The starting design is an antibody Fv whose heavy chain (HC) and light chain (LC) sit across helices and strands of a HicB family antitoxin from a type II toxin-antitoxin system.

Target: MAKYKEFRVVLERQPDDGYAVYVPELPGCISQGDTRAEAMKNIKEAIELYLSDLTKEELGSLRNRVSIATAKVSALA

Starting design: VH: EVQLQESGPGLVKPSQSLSLTCTVTGYSITSGYYWNWLRQLPGNKLEWMGYISSRGQYFYNPSLKRRISITRDTSKNQFFLQLNSVTTEDTATYYCARMIIGFEVYMDYWGQGTSVTVSS VL: DIQMTQTTSSLSASLGDRVTISCRASQDVDNFLNWYQQKPDGTVKLLIYYASNLQSGVPSRFSGSGSGTDYSLTISNLDQDDIATYFCQQTHKFPPTFGGGTKLEIK

Backbone model:
């Protein structure tokens, strides 16, 4: 079977309790769903479509474009 | 070459549904990209309404999410807009457009636009 | 939503002139900024995408520049065919949003 590539996604709760999902590594790649499960299914299909339009060179350039880090700040607690 | 053409009724009564068709030639709507509806409200106010992707997924502007439906008939190479419960504030010129989403995001082909008036 | 502002709603210029149309975003749009031309009959055409990329078939006298929140469309050697309204659009975040347009007239 084909090897899987993993993309980090960000789920944002919408005001109507639905979800929007975006992919930091893939500009403009976004989906919606009324449930978390639906939104995750939809983003997988959106990623597949996004990648199908990229050239080999563009696909190669995806490596290490985005890093996730945490920042420690002083806060009132 | 890719061409998009809007069609549908130009007059709709308040509280009814607005239904429009976008007919695409020169490219299959299942072969790629994102198929959008937009409208131009009075005062040059362009508003993106939503899209249906080549794989049948849709994404709607949150401002319209509870009233809008975008569907397609792939055998006719058409996609459709339905906007429910219209008011006079929905009077606009409606456009369909193809959107490219990649490292750049833009709308490369537009229909000619169709005027819709919501009036009793 | 990201608000897009074109403070000049109307611009009058002469044939052969060079004009610049400005567009400001309410937050950084990271060059996801497009320019469209709407002719008087309502037809719309993409001119510039990703701030500065010229769309295929568009004359090179059209150019785009800017970054961050401030972007410009420059039209050199104005031609009668350039009578139109010009819109900027951000696509950095959904929903895509448009400026209010700048109507160009040739005097």
């Amino acid at each position: 079977m084909a090897k899987y590539k993993e993309f980090r996604v960000v789920l944002e709760r919408q005001p109507d309790d639905g979800y929007a999902v975006y992919v930091p590594e893939l500009p403009g790649c976004i989906s919606q769903g009324d449930t978390r499960a639906e939104a995750m299914k939809n983003i997988k299909e959106a990623i597949e479509l996004y990648l199908s339009d990229l050239t080999k060179e563009e696909l190669g350039s995806l490596r290490n474009r985005v890093s996730i880090a945490t920042a420690k700040v002083s806060a009132l607690a | 070459e890719v061409q998009l053409q809007e069609s549908g009724p130009g007059l709709v009564k308040p509280s009814q549904s607005l239904s429009l068709t976008c007919t695409v030639t020169g490219y299959s709507i299942t072969s790629g990209y994102y198929w959008n509806w937009l409208r131009q409200l009075p005062g040059n106010k362009l508003e993106w309404m939503g899209y249906i992707s080549s794989r049948g997924q849709y994404f709607y502007n949150p401002s319209l999410k509870r009233r809008i439906s975008i569907t397609r008939d792939t055998s006719k190479n058409q996609f459709f807009l339905q906007l429910n419960s219209v008011t006079t504030e929905d009077t606009a010129t409606y456009y369909c457009a193809r959107m490219i989403i990649g490292f750049e995001v833009y709308m490369d082909y537009w229909g000619q636009g169709t005027s819709v008036t919501v009036s009793s | 939503d990201i608000q897009m502002t074109q403070t000049t709603s109307s611009l009058s210029a002469s044939l052969g002139d060079r004009v610049t149309i400005s567009c400001r975003a309410s937050q950084d749009v990271d060059n996801f900024l497009n320019w469209y031309q709407q002719k008087p009959d309502g037809t719309v055409k993409l001119l510039i995408y990703y701030a500065s990329n010229l769309q295929s078939g568009v004359p090179s006298r059209f150019s785009g520049s800017g970054s961050g929140t401030d972007y410009s469309l420059t039209i050199s050697n104005l031609d009668q065919d350039d009578i139109a309204t010009y819109f900027c659009q951000q696509t950095h975040k959904f929903p895509p949003t448009f400026g209010g347009g700048t109507k160009l007239e040739i005097k």

Numbering is sequential along each chain, and residues without an HC or LC label belong to the target. HC CDR-H2 stretches from the helix bearing Asn42 and Leu49 to the strand at Ile30–Gln32, while CDR-H3 lies against Tyr50 and its neighbours. The LC adds contacts at Pro27, Gly28 and Ile30. All structures and binding effects are computed, not measured. Each candidate is compared with the parent, the best design up to that point.

## Candidate 1

HC Ser53Tyr replaces a serine grazing Leu49, and HC Phe59Met a ring resting on Ile30, Ser31 and Gln32. The pair ranks far worse. No reliable pose emerges, so contacts cannot explain the loss.

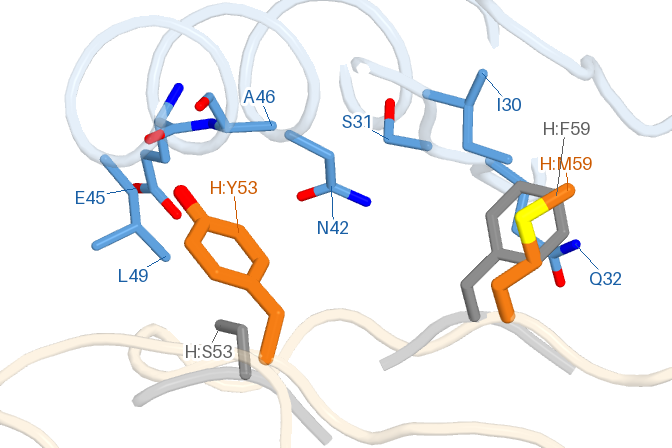
HC Ser53Tyr and Phe59Met near target Leu49 and Ile30–Gln32, with old side chains gray, new ones orange and target residues blue. In every panel, a dashed line is a polar contact in that particular model; some don't hold up in repeat predictions, and the text doesn't count them.

## Candidate 2

HC Arg55Lys alters a residue that touches Leu49 and forms a salt bridge with Glu48, while LC Phe94Tyr adds a hydroxyl to a ring against Gly28 and Ile30. Predicted binding is essentially unchanged. The lysine makes no lasting contact, whereas the tyrosine keeps its packing and hydrogen-bonds to the Gly28 backbone, so loss and gain may cancel.

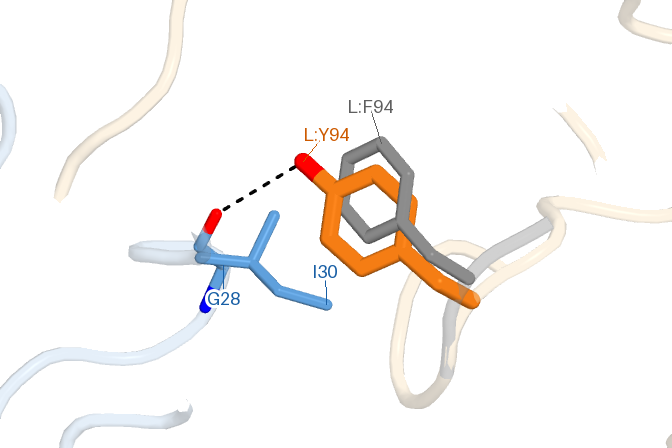
LC Phe94Tyr with target Gly28 and Ile30.

## Candidate 3

HC Gly102Lys adds a side chain where only a backbone hydrogen bond to Tyr50 existed. The mutation is predicted to strengthen binding greatly, and this candidate becomes the parent. The lysine lies along Asp53 and Leu54, hydrogen-bonds to the Asp53 backbone and forms a salt bridge with Glu58. HC Phe103 takes over the bond to Tyr50. A long aliphatic stem ending in a positive charge probably suits this partly hydrophobic, partly acidic patch.

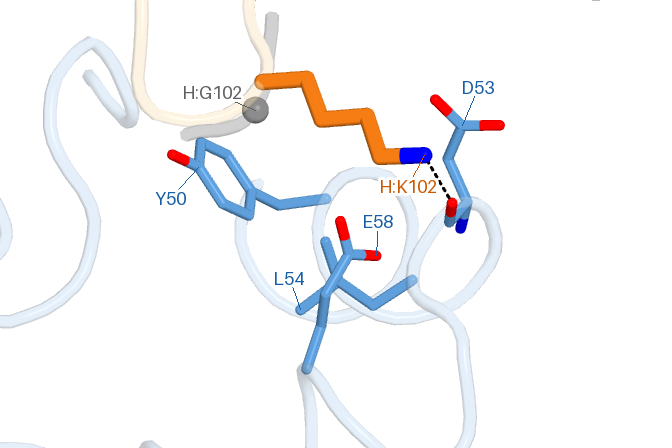
HC Gly102Lys with target Tyr50, Asp53, Leu54 and Glu58.

## Candidate 4

HC Tyr34Glu and HC Arg55Gln change two residues that pack against Leu49, the arginine now also hydrogen-bonding to Ser52. The result is a much poorer predicted binder. The glutamine still reaches Leu49 but loses Ser52, and the glutamate has no stable contact. Putting a charge in place of a ring beside leucine is a plausible cause, though the pair does not isolate it.

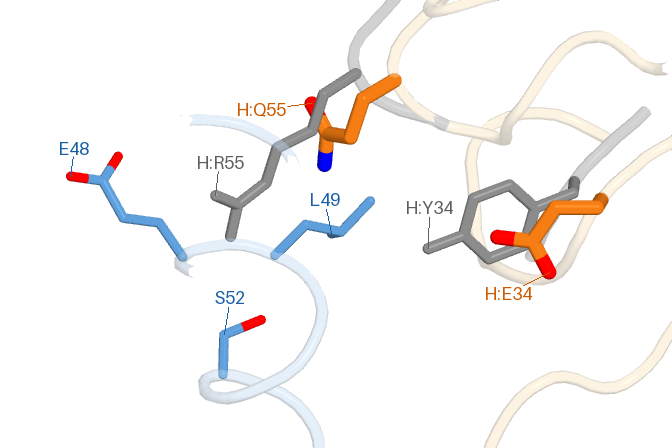
HC Tyr34Glu and Arg55Gln with target Glu48, Leu49 and Ser52.

## Candidate 5

HC Tyr34Phe and HC Arg55Pro revisit these neighbours of Leu49, removing a hydroxyl and the partner of Ser52. The predicted effect is negative. Both new residues touch Leu49, but the Ser52 bond disappears. The missing polar groups or proline's constraint on the loop could be responsible.

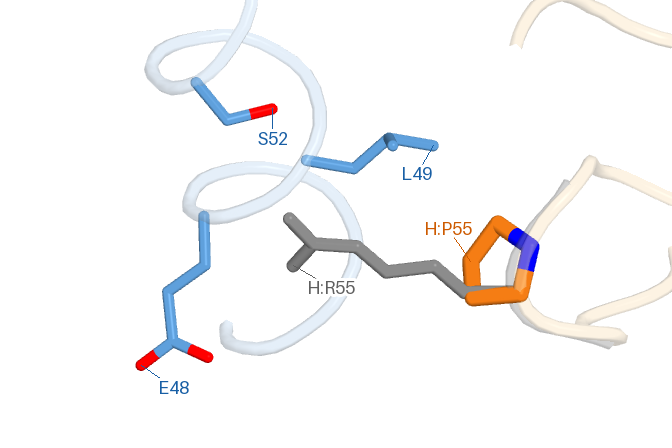
HC Arg55Pro with target Glu48, Leu49 and Ser52.

## Candidate 6

Alone, HC Tyr34Leu swaps the ring on Leu49 for a branched aliphatic group. It is predicted to weaken binding sharply. The leucine fails to hold the target, and HC Arg55 loses its bond to Ser52. Hydrophobicity thus seems insufficient here without the reach of a ring.

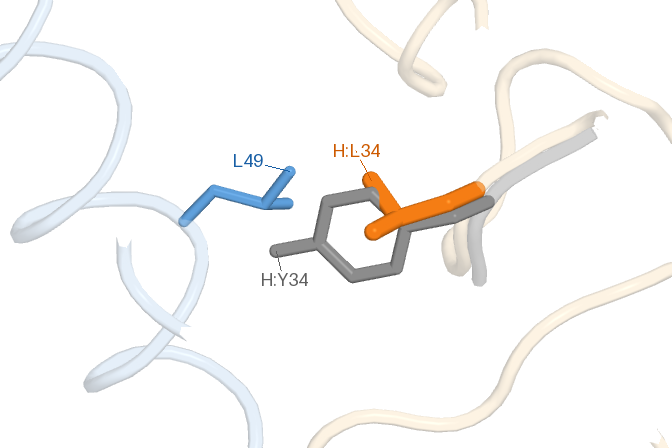
HC Tyr34Leu with target Leu49.

## Candidate 7

HC Ser54Ile enlarges another serine at the fringe of Leu49. The ranking hardly moves. The isoleucine packs against Leu49, but hydrogen bonds from HC Arg55 to Ser52 and from HC Gln57 to the Glu45 backbone are lost, perhaps offsetting the gain.

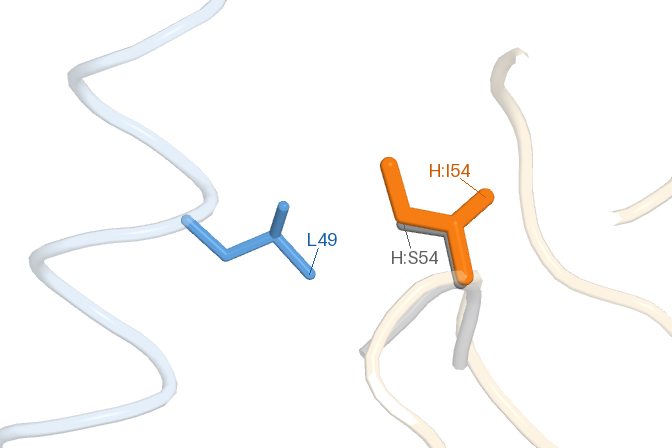
HC Ser54Ile with target Leu49.

## Candidate 8

HC Ser53Asn modifies a marginal contact with Leu49, and HC Arg55Lys replaces the arginine spanning Leu49 and Ser52. Together their predicted effect is neutral. Both new side chains meet Leu49, but HC Tyr34 no longer does and the Ser52 bond goes, suggesting that contact is merely redistributed.

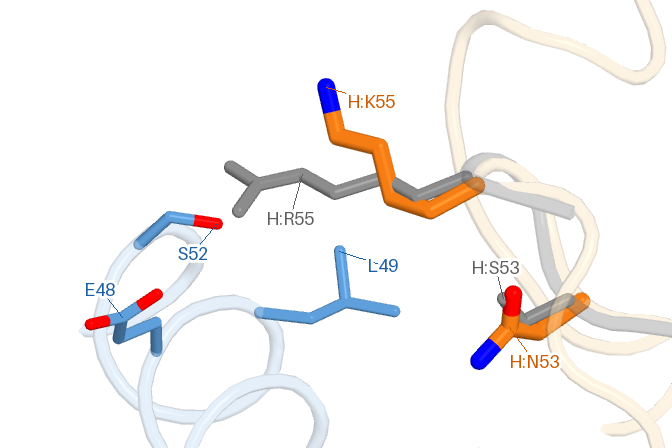
HC Ser53Asn and Arg55Lys with target Glu48, Leu49 and Ser52.

## Candidate 9

HC Phe59Met, now alone, replaces a ring that in this parent covers Ala20 as well as Ile30, Ser31 and Gln32. The candidate ranks worse. Methionine retains Ile30–Gln32 but misses Ala20, and its flexible chain may fit the strands less snugly.

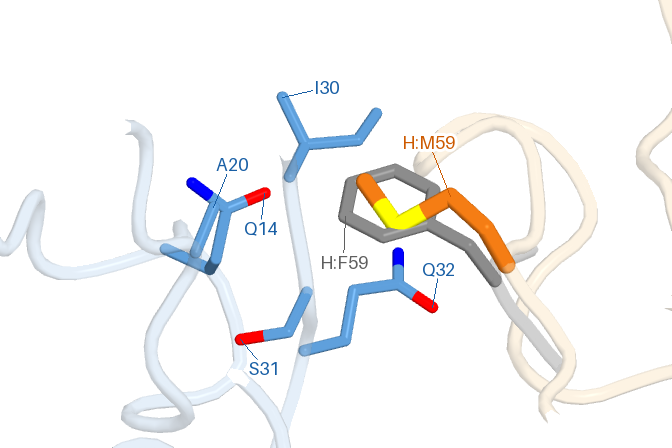
HC Phe59Met with target Ala20 and Ile30–Gln32.

## Candidate 10

HC Phe59Leu removes the same ring from the strands, while HC Phe103Tyr alters one that packs against Leu54, Glu58 and Leu62. The candidate ranks level with the parent. The leucine gives up Ala20, and the tyrosine shifts to Pro27 and Arg65 while keeping its backbone bond to Tyr50. The new contacts may compensate for the old, but the two effects cannot be separated.

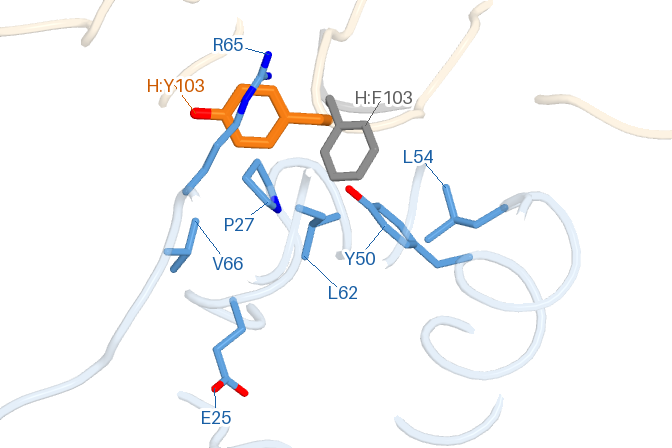
HC Phe103Tyr with target Pro27, Tyr50, Leu54, Leu62 and Arg65.

## Candidate 11

HC Phe59His puts a smaller, polar ring in place of the one on Ala20 and Ile30–Gln32. This gives a poorer predicted binder. Like methionine, histidine loses only Ala20, so aromatic character alone apparently does not reproduce the fit of phenylalanine.

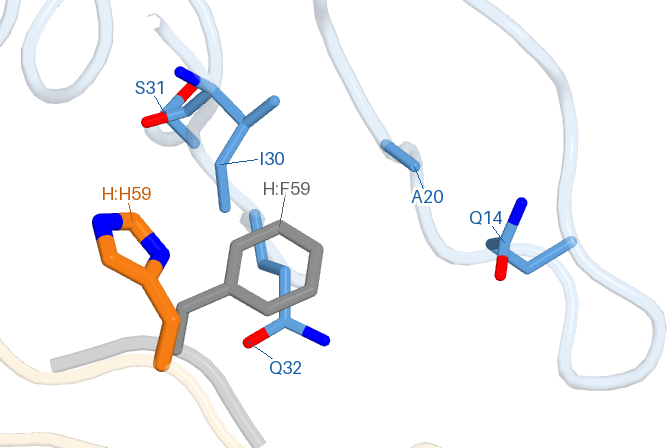
HC Phe59His with target Ala20 and Ile30–Gln32.

## Candidate 12

HC Val105Met lengthens a residue that just brushes Pro27 and Gly28. The predicted effect is strongly negative. Methionine packs against Gly28, while HC Arg55 and HC Gln57 each lose a hydrogen bond. Since those bonds also vanish in the neutral candidate 7, the contacts do not account for so large a drop.

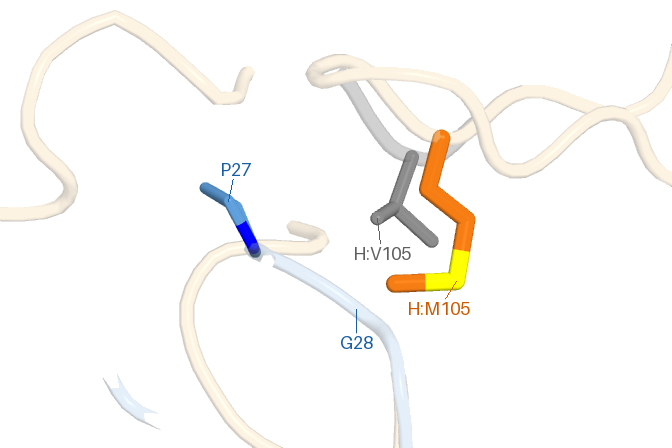
HC Val105Met with target Pro27 and Gly28.

## Candidate 13

HC Ser53Asp introduces a charge at the edge of Leu49, and HC Phe59Thr shrinks the residue covering Ala20 and Ile30–Gln32. The combination is a better predicted binder and is carried forward as the parent. The aspartate packs against Leu49, and the threonine keeps only Ile30 and Gln32. HC Gln57 moves its backbone-directed bond from Glu45 to Asn42, and HC Phe103 regains a contact with Arg65. The interface may settle more favorably overall, but neither mutation can be credited individually.

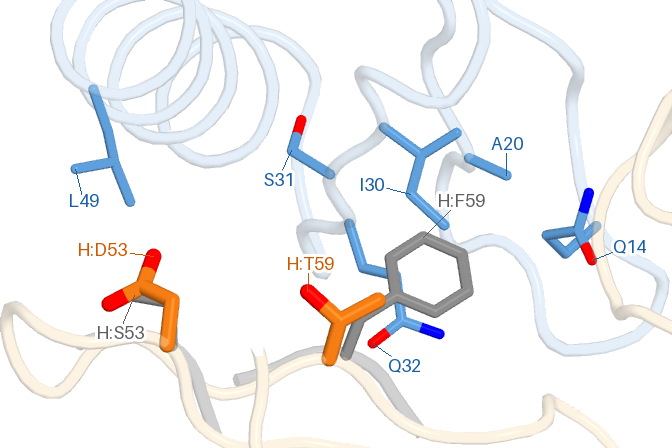
HC Ser53Asp and Phe59Thr with target Leu49, Ala20 and Ile30–Gln32.

## Candidate 14

HC Arg55Lys replaces a contact with Leu49, and HC Lys102Gly removes the side chain engaging target Asp53, Leu54 and Glu58. Predicted binding weakens markedly. HC Lys55 has no persistent partner, and the glycine offers only its backbone bond to Tyr50. Given candidate 3, and the neutral earlier pairs containing HC Arg55Lys, the reversion to glycine is the likelier cause.

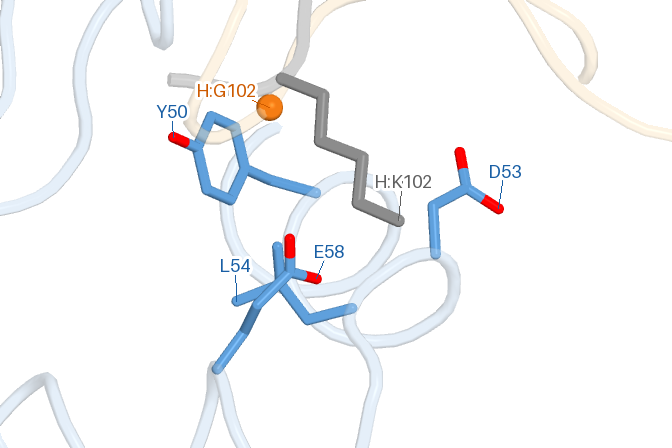
HC Lys102Gly with target Tyr50, Asp53, Leu54 and Glu58.

## Candidate 15

HC Gln57Glu changes an amide that hydrogen-bonds to Glu45 and the Asn42 backbone. It ranks worse than the parent. The new carboxylate cannot donate those bonds and lies close to Glu45, which probably repels it.

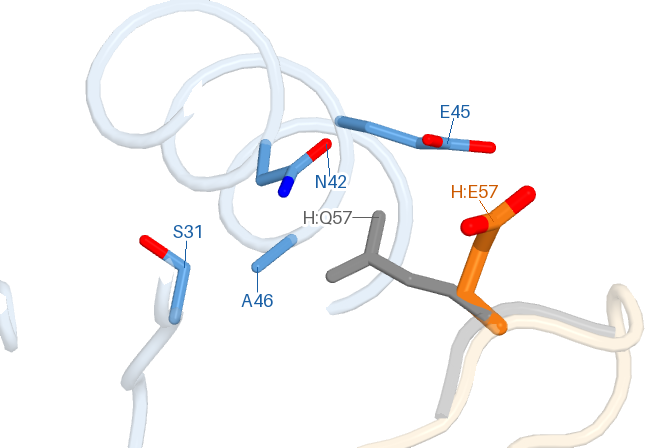
HC Gln57Glu with target Asn42 and Glu45.

## The final design and the target's preferences

Candidate 13 is the best design overall, carrying HC Ser53Asp, Phe59Thr and Gly102Lys. It ranks far better than the start, with moderate confidence in its predicted interface.

Final design: VH: EVQLQESGPGLVKPSQSLSLTCTVTGYSITSGYYWNWLRQLPGNKLEWMGYIDSRGQYTYNPSLKRRISITRDTSKNQFFLQLNSVTTEDTATYYCARMIIKFEVYMDYWGQGTSVTVSS VL: DIQMTQTTSSLSASLGDRVTISCRASQDVDNFLNWYQQKPDGTVKLLIYYASNLQSGVPSRFSGSGSGTDYSLTISNLDQDDIATYFCQQTHKFPPTFGGGTKLEIK

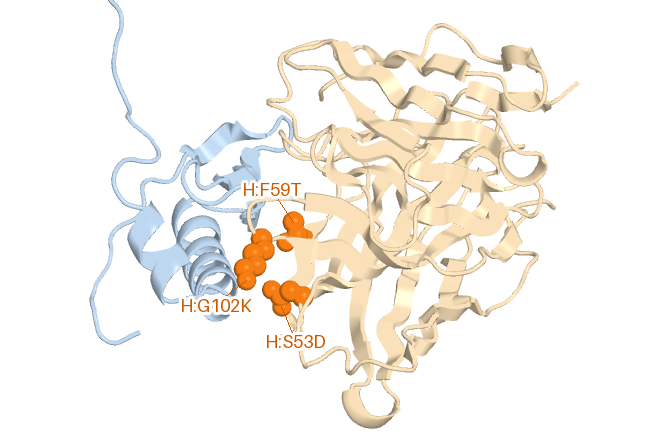
The final complex, with the target pale blue, the binder pale orange and side chains that differ from the start as orange spheres.

The predictions most clearly favor a long, positive side chain at HC 102, running along Leu54 to Glu58, beside an aromatic residue at HC 103. They also favor tyrosine at HC 34 against Leu49 and a neutral hydrogen-bond donor at HC 57 facing Asn42 and Glu45. Aspartate at HC 53 and threonine at HC 59 are supported only as a pair. Arginine at HC 55 appears less critical, and the LC phenylalanines retain their packing on Pro27 and Ile30.

The models disfavor glycine at HC 102, leucine at HC 34, a negative charge at HC 57, methionine at HC 105, and methionine or histidine in place of HC Phe59. Added packing on Leu49 or Gly28 does not by itself ensure stronger predicted binding.